Student: The target is a bacterial SAM-dependent methyltransferase: MTRRTFDEGYYRRFYLDRKRRVASREDTEKLVEFVAAYLRMLDVRVRTVLDLGCGLGWWREPVLRCFPGATWTGVEVSEHLCDTLGWSRGSVVDWRGEPADLVVCQGVLQYLDDGAATRALANLKRHATKAIYLEAVTREDWSKTVDRARSDHHVALRSAEVYKRALSTRFVHAGGGLWLRKSEATLFALERA

The starting minibinder is: MRRRREEEAAALFEAMASFMASNEDRGRMFSRFYGILKNFFGIKDKDEARSVLEDAFEEARRR

In silico complex, binder last:
């Protein structure tokens, strides 16, 4: 079981220190612009976003900008971040609240053991009425594409197939990290040439 | 309908290129976007798809 403490040091090293961070706020802004453009092309209207494991909350501002009129709800396990930034305290594993059109889970599941990850994946499917954005470091990523010098080594490396198989029961992989609930995928299938 | 779809496709392509330009992990970005390029832009050859995204990245970087 991989255990990770999500304290100030973790966030400073992996997200704030320009020389050592694995991502930037600007990367997240561009990611959300992509997600919004793709969902618009797919005719998936998003009015509610649930960000499970929201961390520093970098999705919030671009979500509010790119999905006019939408609400964003951030859920986070870190007492430090919740106390500092005002997010809802909870775990992607067992948090329960209002479903959302888009459920975001970025950079979270690799920190969970297999049992917790299974429960978290079920919880993503439970709360997403239209789409899921899922990003997690996998065994395949770690061996081939991840910059190990910049990456957190406290992760549970499981195959990408574990994630794909879990979501495929109710969602279709649309690419780019996005999964569409199968009812939404009917529109996607009709638009394919 | 075709004109709106073409405009949406162009906006999506620009967003993919811009996201790729902002991210140093281009291999991971290519894998995430190849299915989209194949399905919506008709680029079936992987080497061509990679070249198209790399060209878009270089064009965005020059801006």
């Amino acid at each position: 079981m991989t255990r990770r403490t999500f304290d100030e040091g973790y966030y400073r090293r992996f997200y704030l220190d320009r020389k050592r961070r694995v991502a930037s706020r600007e990367d997240t802004e561009k990611l959300v612009e992509f997600v919004a453009a793709y969902l618009r092309m797919l005719d998936v209207r998003v009015r509610t976003v649930l960000d499970l494991g929201c961390g520093l909350g970098w999705w919030r501002e671009p979500v509010l900008r790119c999905f006019p009129g939408a609400t964003w709800t951030g859920v986070e396990v870190s007492e430090h971040l919740c106390d500092t930034l005002g997010w809802s305290r909870g775990s992607v594993v067992d948090w329960r609240g209002e479903p959302a059109d888009l459920v975001v889970c970025q950079g979270v599941l690799q920190y969970l053991d297999d049992g917790a990850a299974t429960r978290a994946l079920a919880n993503l499917k439970r709360h997403a009425t239209k789409a899921i954005y899922l990003e997690a470091v996998t065994r395949e990523d770690w061996s081939k594409t991840v910059d190990r010098a910049r990456s957190d080594h406290h992760v549970a490396l499981r195959s990408a197939e574990v994630y794909k198989r879990a979501l495929s029961t109710r969602f279709v992989h649309a690419g780019g990290g996005l999964w569409l609930r199968k009812s939404e995928a009917t529109l996607f299938a009709l638009e394919r040439a | 309908m075709r004109r709106r779809r073409e405009e949406e496709a162009a906006a999506l392509f620009e967003a993919m290129a811009s996201f790729m330009a902002s991210n140093e992990d281009r291999g991971r970005m290519f894998s995430r976007f190849y299915g989209i390029l194949k399905n919506f832009f008709g680029i079936k050859d992987k080497d061509e798809a990679r070249s198209v995204l790399e060209d878009a990245f270089e064009e965005a970087r020059r801006r």

Tutor: All structures and binding changes here are computed, not measured, and reflect how a structure prediction model rates each variant's interface.

Student: What does F19Y do in the binder's first helix?

Tutor: The starting design has no reliable placement on the target, so Phe19 has no contacts to compare. The mutant ranks better and becomes the baseline. Tyr19 rests against target Lys30 and Leu31, where a ring with a polar tip may suit the partly charged surface.

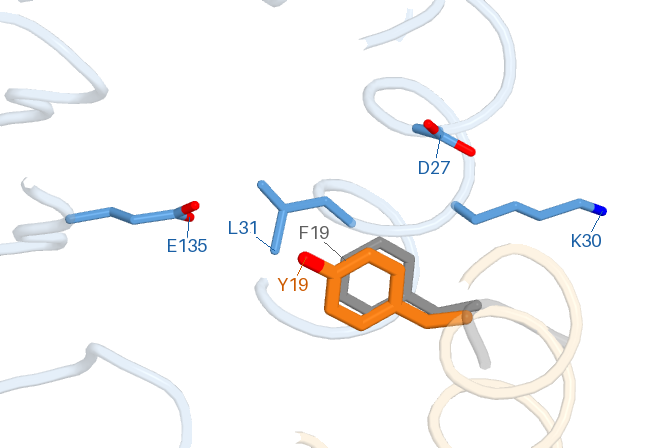
F19Y with target Asp27, Lys30, Leu31 and Glu135; the old side chain is gray, the new one orange and target residues blue. Dashes in these pictures mark polar contacts in a single prediction; only those that persist from model to model count as bonds in the text.

Student: What about R5N, L12W and R32S together?

Tutor: In the first helix, binder Arg5 forms a salt bridge with target Glu191, and Leu12 sits among target Phe34, Ala37, Tyr38 and Met41. In the second, Arg32 bonds with target Tyr133, Glu135 and Gly176. The mutant ranks far worse and is dropped. It has no dependable binding position, perhaps because tryptophan crowds the hydrophobic patch or because the salt bridges are gone.

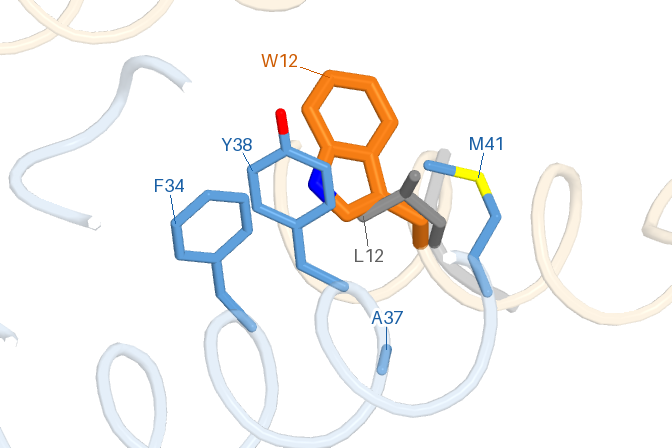
L12W with target Phe34, Ala37, Tyr38 and Met41.

Student: And I36P, in the second helix?

Tutor: Binder Ile36 touches target Phe34 and Tyr38. Proline is predicted to be deleterious, so isoleucine stays. Pro36 keeps both contacts and adds target Gly175. Binder Asn39 gains a hydrogen bond to target Tyr38, but Arg5 loses its salt bridge to target Glu191. Proline can bend a helix, which might shift the binder unfavorably in this sequence.

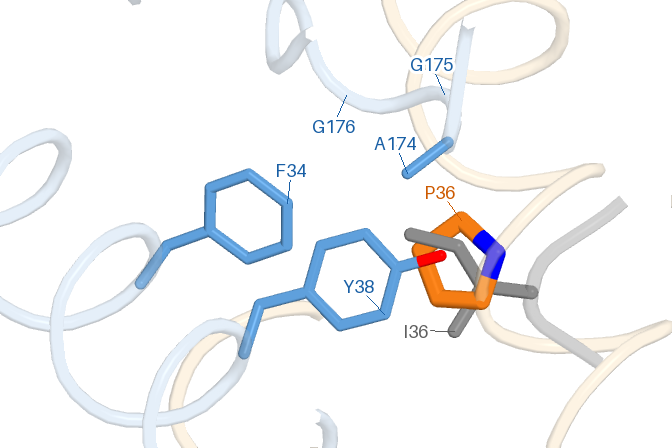
I36P with target Phe34, Tyr38 and Ala174 to Gly176.

Student: How does S22A with R32K fare?

Tutor: Binder Ser22, in the first helix, hydrogen-bonds to target Asp27, while Arg32 engages target Tyr133, Glu135 and Gly176. The pair ranks better and is carried forward. Ala22 lies against target Glu26 and Lys30, and Lys32 keeps the bonds to Tyr133 and Gly176 without the salt bridge. Alanine's preference for helices may help, but neither substitution can be credited alone.

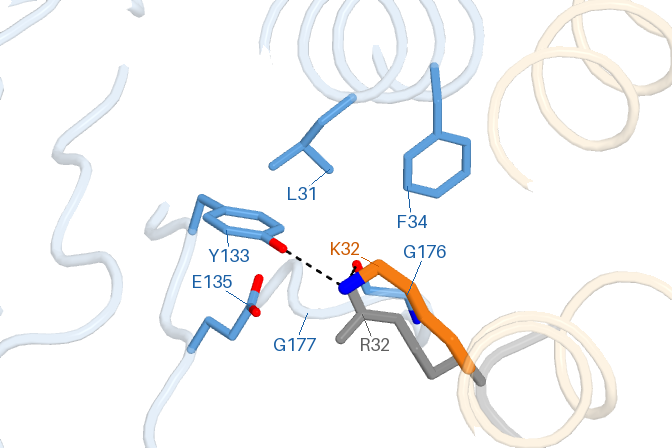
R32K with target Leu31, Phe34, Tyr133, Glu135 and Gly176.

Student: What if E8K reverses a charge in the first helix?

Tutor: Binder Glu8 contacts target Arg40 and Met41. The substitution is predicted to be neutral and is not kept. Lys8 still touches Met41 and pairs with target Asp43. A surface salt bridge competes with water, which may be why it adds so little.

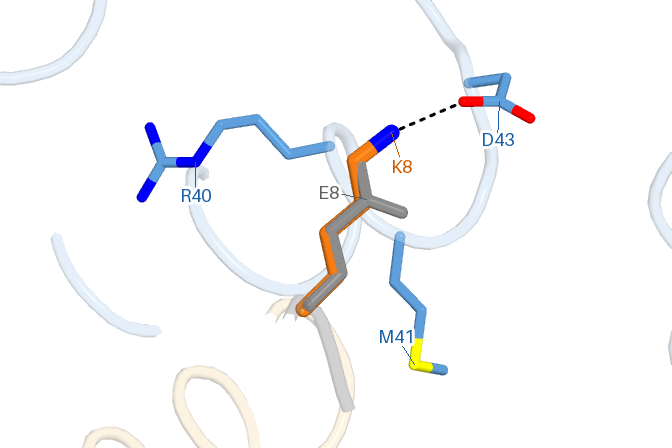
E8K with target Arg40, Met41 and Asp43.

Student: What does I36P do on the present baseline?

Tutor: Here binder Ile36 touches target Phe34, Tyr38 and Gly175. This time proline is predicted to be beneficial, and it joins the baseline. Pro36 holds both aromatic contacts, and binder Arg5 gains packing with target Met41 and a salt bridge to Asp43, although binder Ala15 leaves Phe34. The two proline mutants differ only by S22A and R32K, so those presumably change how the binder accommodates it.

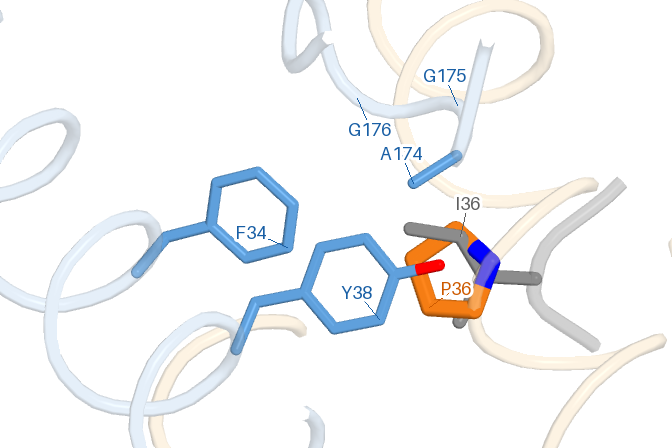
I36P with target Phe34, Tyr38 and Ala174 to Gly176.

Student: What happens with M16A?

Tutor: Binder Met16 reaches from the first helix to target Phe34. Alanine ranks far worse, so methionine remains. The mutant cannot be placed with confidence, suggesting that a methyl group is too short to cover that ring or support the binder's own packing.

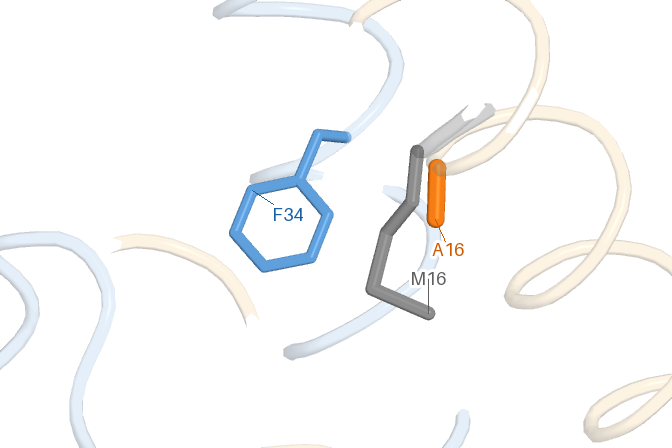
M16A with target Phe34.

Student: And M16F combined with K32R and P36L?

Tutor: All three binder residues touch target Phe34. Pro36 also meets target Tyr38, and Lys32 now bonds with target Tyr133, Glu135 and Gly176. The combination is predicted to be strongly deleterious and is discarded. No trustworthy arrangement emerges. Larger side chains may crowd Phe34, but the cause cannot be assigned to one substitution.

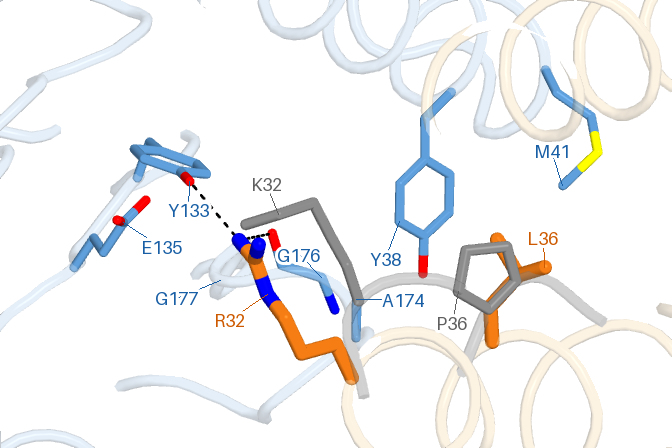
K32R and P36L with target Tyr38, Met41, Tyr133, Glu135 and Gly176.

Student: What does Y19W do?

Tutor: Binder Tyr19 lies against target Lys30 and Leu31. The mutant ranks far worse, and the baseline keeps tyrosine. With no reliable complex, there are no contacts to explain this; the larger ring may fit poorly in this particular sequence.

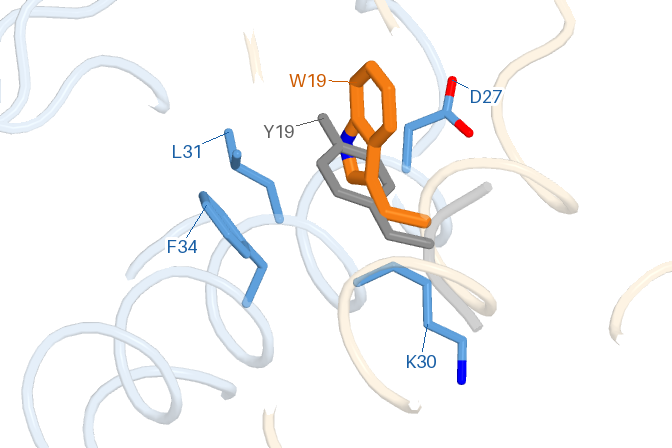
Y19W with target Asp27, Lys30, Leu31 and Phe34.

Student: How about E8A, N23H and R28Y?

Tutor: Binder Glu8 touches target Arg40 and Met41, loop residue Asn23 has no consistent partner, and Arg28 in the second helix forms a salt bridge with target Glu135. Together the substitutions rank far worse, and none is kept. Ala8 retains Met41, His23 grazes target Asp27, and Tyr28 hydrogen-bonds to Glu135. Binder Arg5 also loses its bonds to target Met41 and Asp43. The lost charge pairs could matter, as could the altered loop.

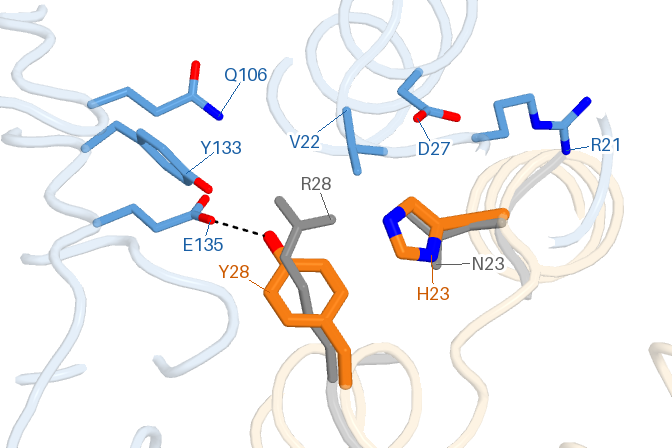
R28Y and N23H with target Arg21, Asp27, Gln106, Tyr133 and Glu135.

Student: What about A11E, Y19W and G35L?

Tutor: Binder Ala11, in the first helix, only brushes target Ala37, and Gly35, in the second, only brushes target Tyr38, Ala174 and Gly175. Tyr19 rests on target Lys30 and Leu31. This mutant ranks better, and all three substitutions enter the baseline. Glu11 forms a salt bridge with target Arg40, and Leu35 covers the target strand from His173 to Gly175. Trp19 keeps tyrosine's contacts and adds target Phe34 and a hydrogen bond to Asp27. Since Y19W alone ranks far worse, one or both companions probably help seat the larger ring.

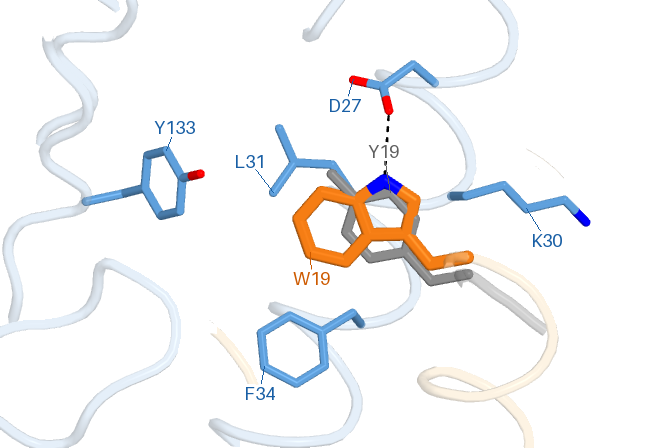
Y19W with target Asp27, Lys30, Leu31, Phe34 and Tyr133.

Student: What follows from R5M, E8G and W19M?

Tutor: Binder Arg5 bonds to target Asp43 and the Met41 backbone, Glu8 touches Met41, and Trp19 has the contacts just described. The set is predicted to be deleterious, leaving the baseline unchanged. Both methionines preserve the packing but lose the polar bonds, and Gly8 hardly reaches Met41. Target Asp27 also loses binder Asn23 and Arg28. Packing alone may be insufficient, though glycine could also loosen the helix.

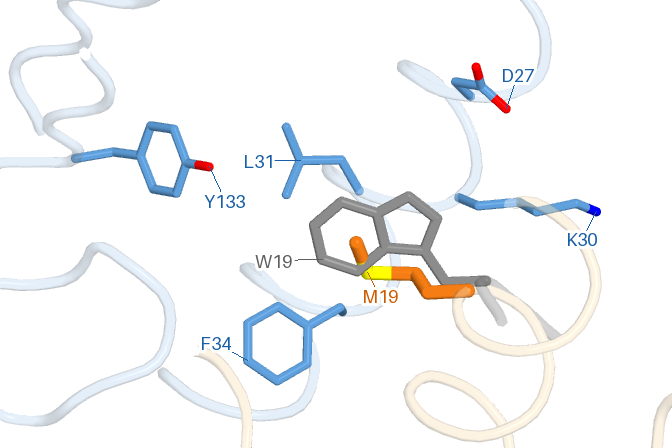
W19M with target Asp27, Lys30, Leu31, Phe34 and Tyr133.

Student: And E8K, S18D and F40T?

Tutor: In the binder's first helix, Glu8 touches target Met41 and Ser18 hydrogen-bonds to target Lys30. In the second, Phe40 contacts target Tyr38, Met41 and Leu42. The mutant ranks about the same and is not adopted. Lys8 pairs with target Asp43, Asp18 sits near the like charge of target Glu33, and Thr40 loses Leu42. Gains and losses may cancel, or each may be small.

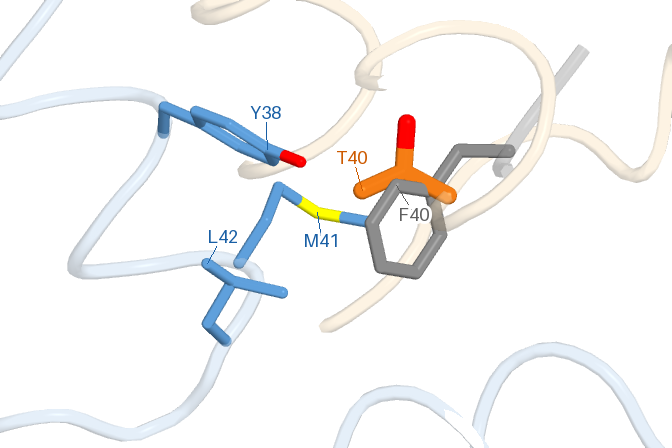
F40T with target Tyr38, Met41 and Leu42.

Student: What does F40T do alone?

Tutor: Binder Phe40 again starts against target Tyr38, Met41 and Leu42. The change is predicted to be neutral, so phenylalanine stays. Thr40 keeps Tyr38 and Met41. Binder Arg28 gains a salt bridge to target Asp141, while binder Ser18 and Trp19 lose some contacts. A large ring seems dispensable at position 40.

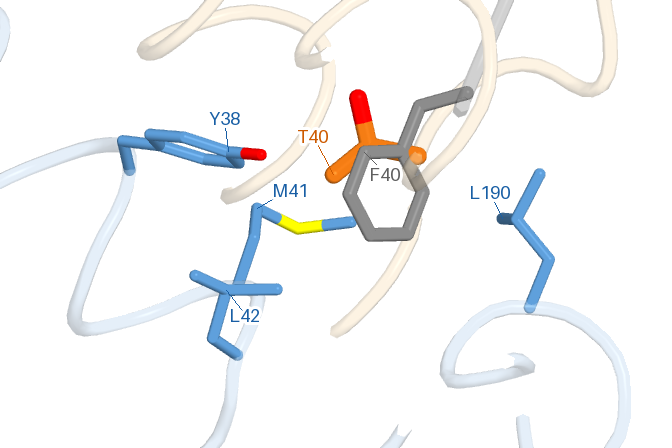
F40T with target Tyr38, Met41, Leu42 and Leu190.

Student: And N23H alone?

Tutor: In this baseline, binder Asn23 hydrogen-bonds to target Asp27. Histidine is predicted to be strongly deleterious and is rejected. His23 scarcely reaches Asp27, binder Trp19 and Arg28 lose their bonds to it, and Trp19 also leaves target Phe34. The compact amide probably helps organize the polar network around Asp27.

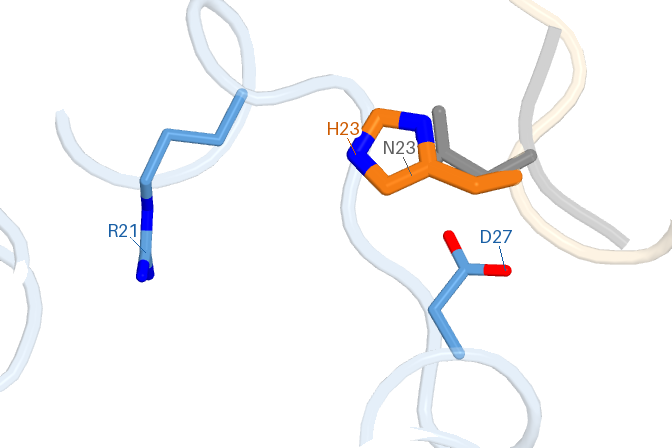
N23H with target Arg21 and Asp27.

Student: Which design ranks best overall?

Tutor: The one carrying A11E, F19W, S22A, R32K, G35L and I36P. It ranks far better than the start and has a confidently predicted interface: MRRRREEEAAELFEAMASWMAANEDRGRMFSKFYLPLKNFFGIKDKDEARSVLEDAFEEARRR

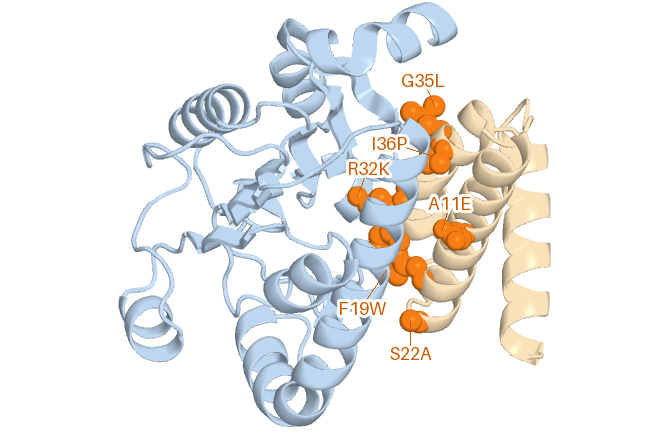
The final complex, with the target pale blue, the binder pale orange and side chains that differ from the start as orange spheres.

Student: So what does this target want from a binder?

Tutor: The predictions favor hydrophobic cover over target Phe34, Tyr38 and Met41, supplied by binder Leu12, Met16, Phe33, Pro36 and Phe40. Position 16 appears to need a long nonpolar side chain, whereas position 40 tolerates threonine.

Around that patch, they favor matched polar partners. Binder Trp19, Asn23 and Arg28 converge on target Asp27, and binder Lys32 engages target Tyr133, Glu135 and Gly176. Binder Arg5 and Glu11 pair with target Asp43 and Arg40, respectively, though an extra salt bridge from position 8 brings no predicted gain.

Some choices depend on context: proline at 36 is favored only once Ala22 and Lys32 are present, and tryptophan at 19 only in the mutant that also brings Glu11 and Leu35. The predictions argue against introducing either in isolation, shortening Met16 to alanine or placing histidine at 23. Less certainly, since the evidence comes from combined substitutions, they also disfavor enlarging positions 12, 16 and 36 or removing the positive charges at 5, 28 and 32.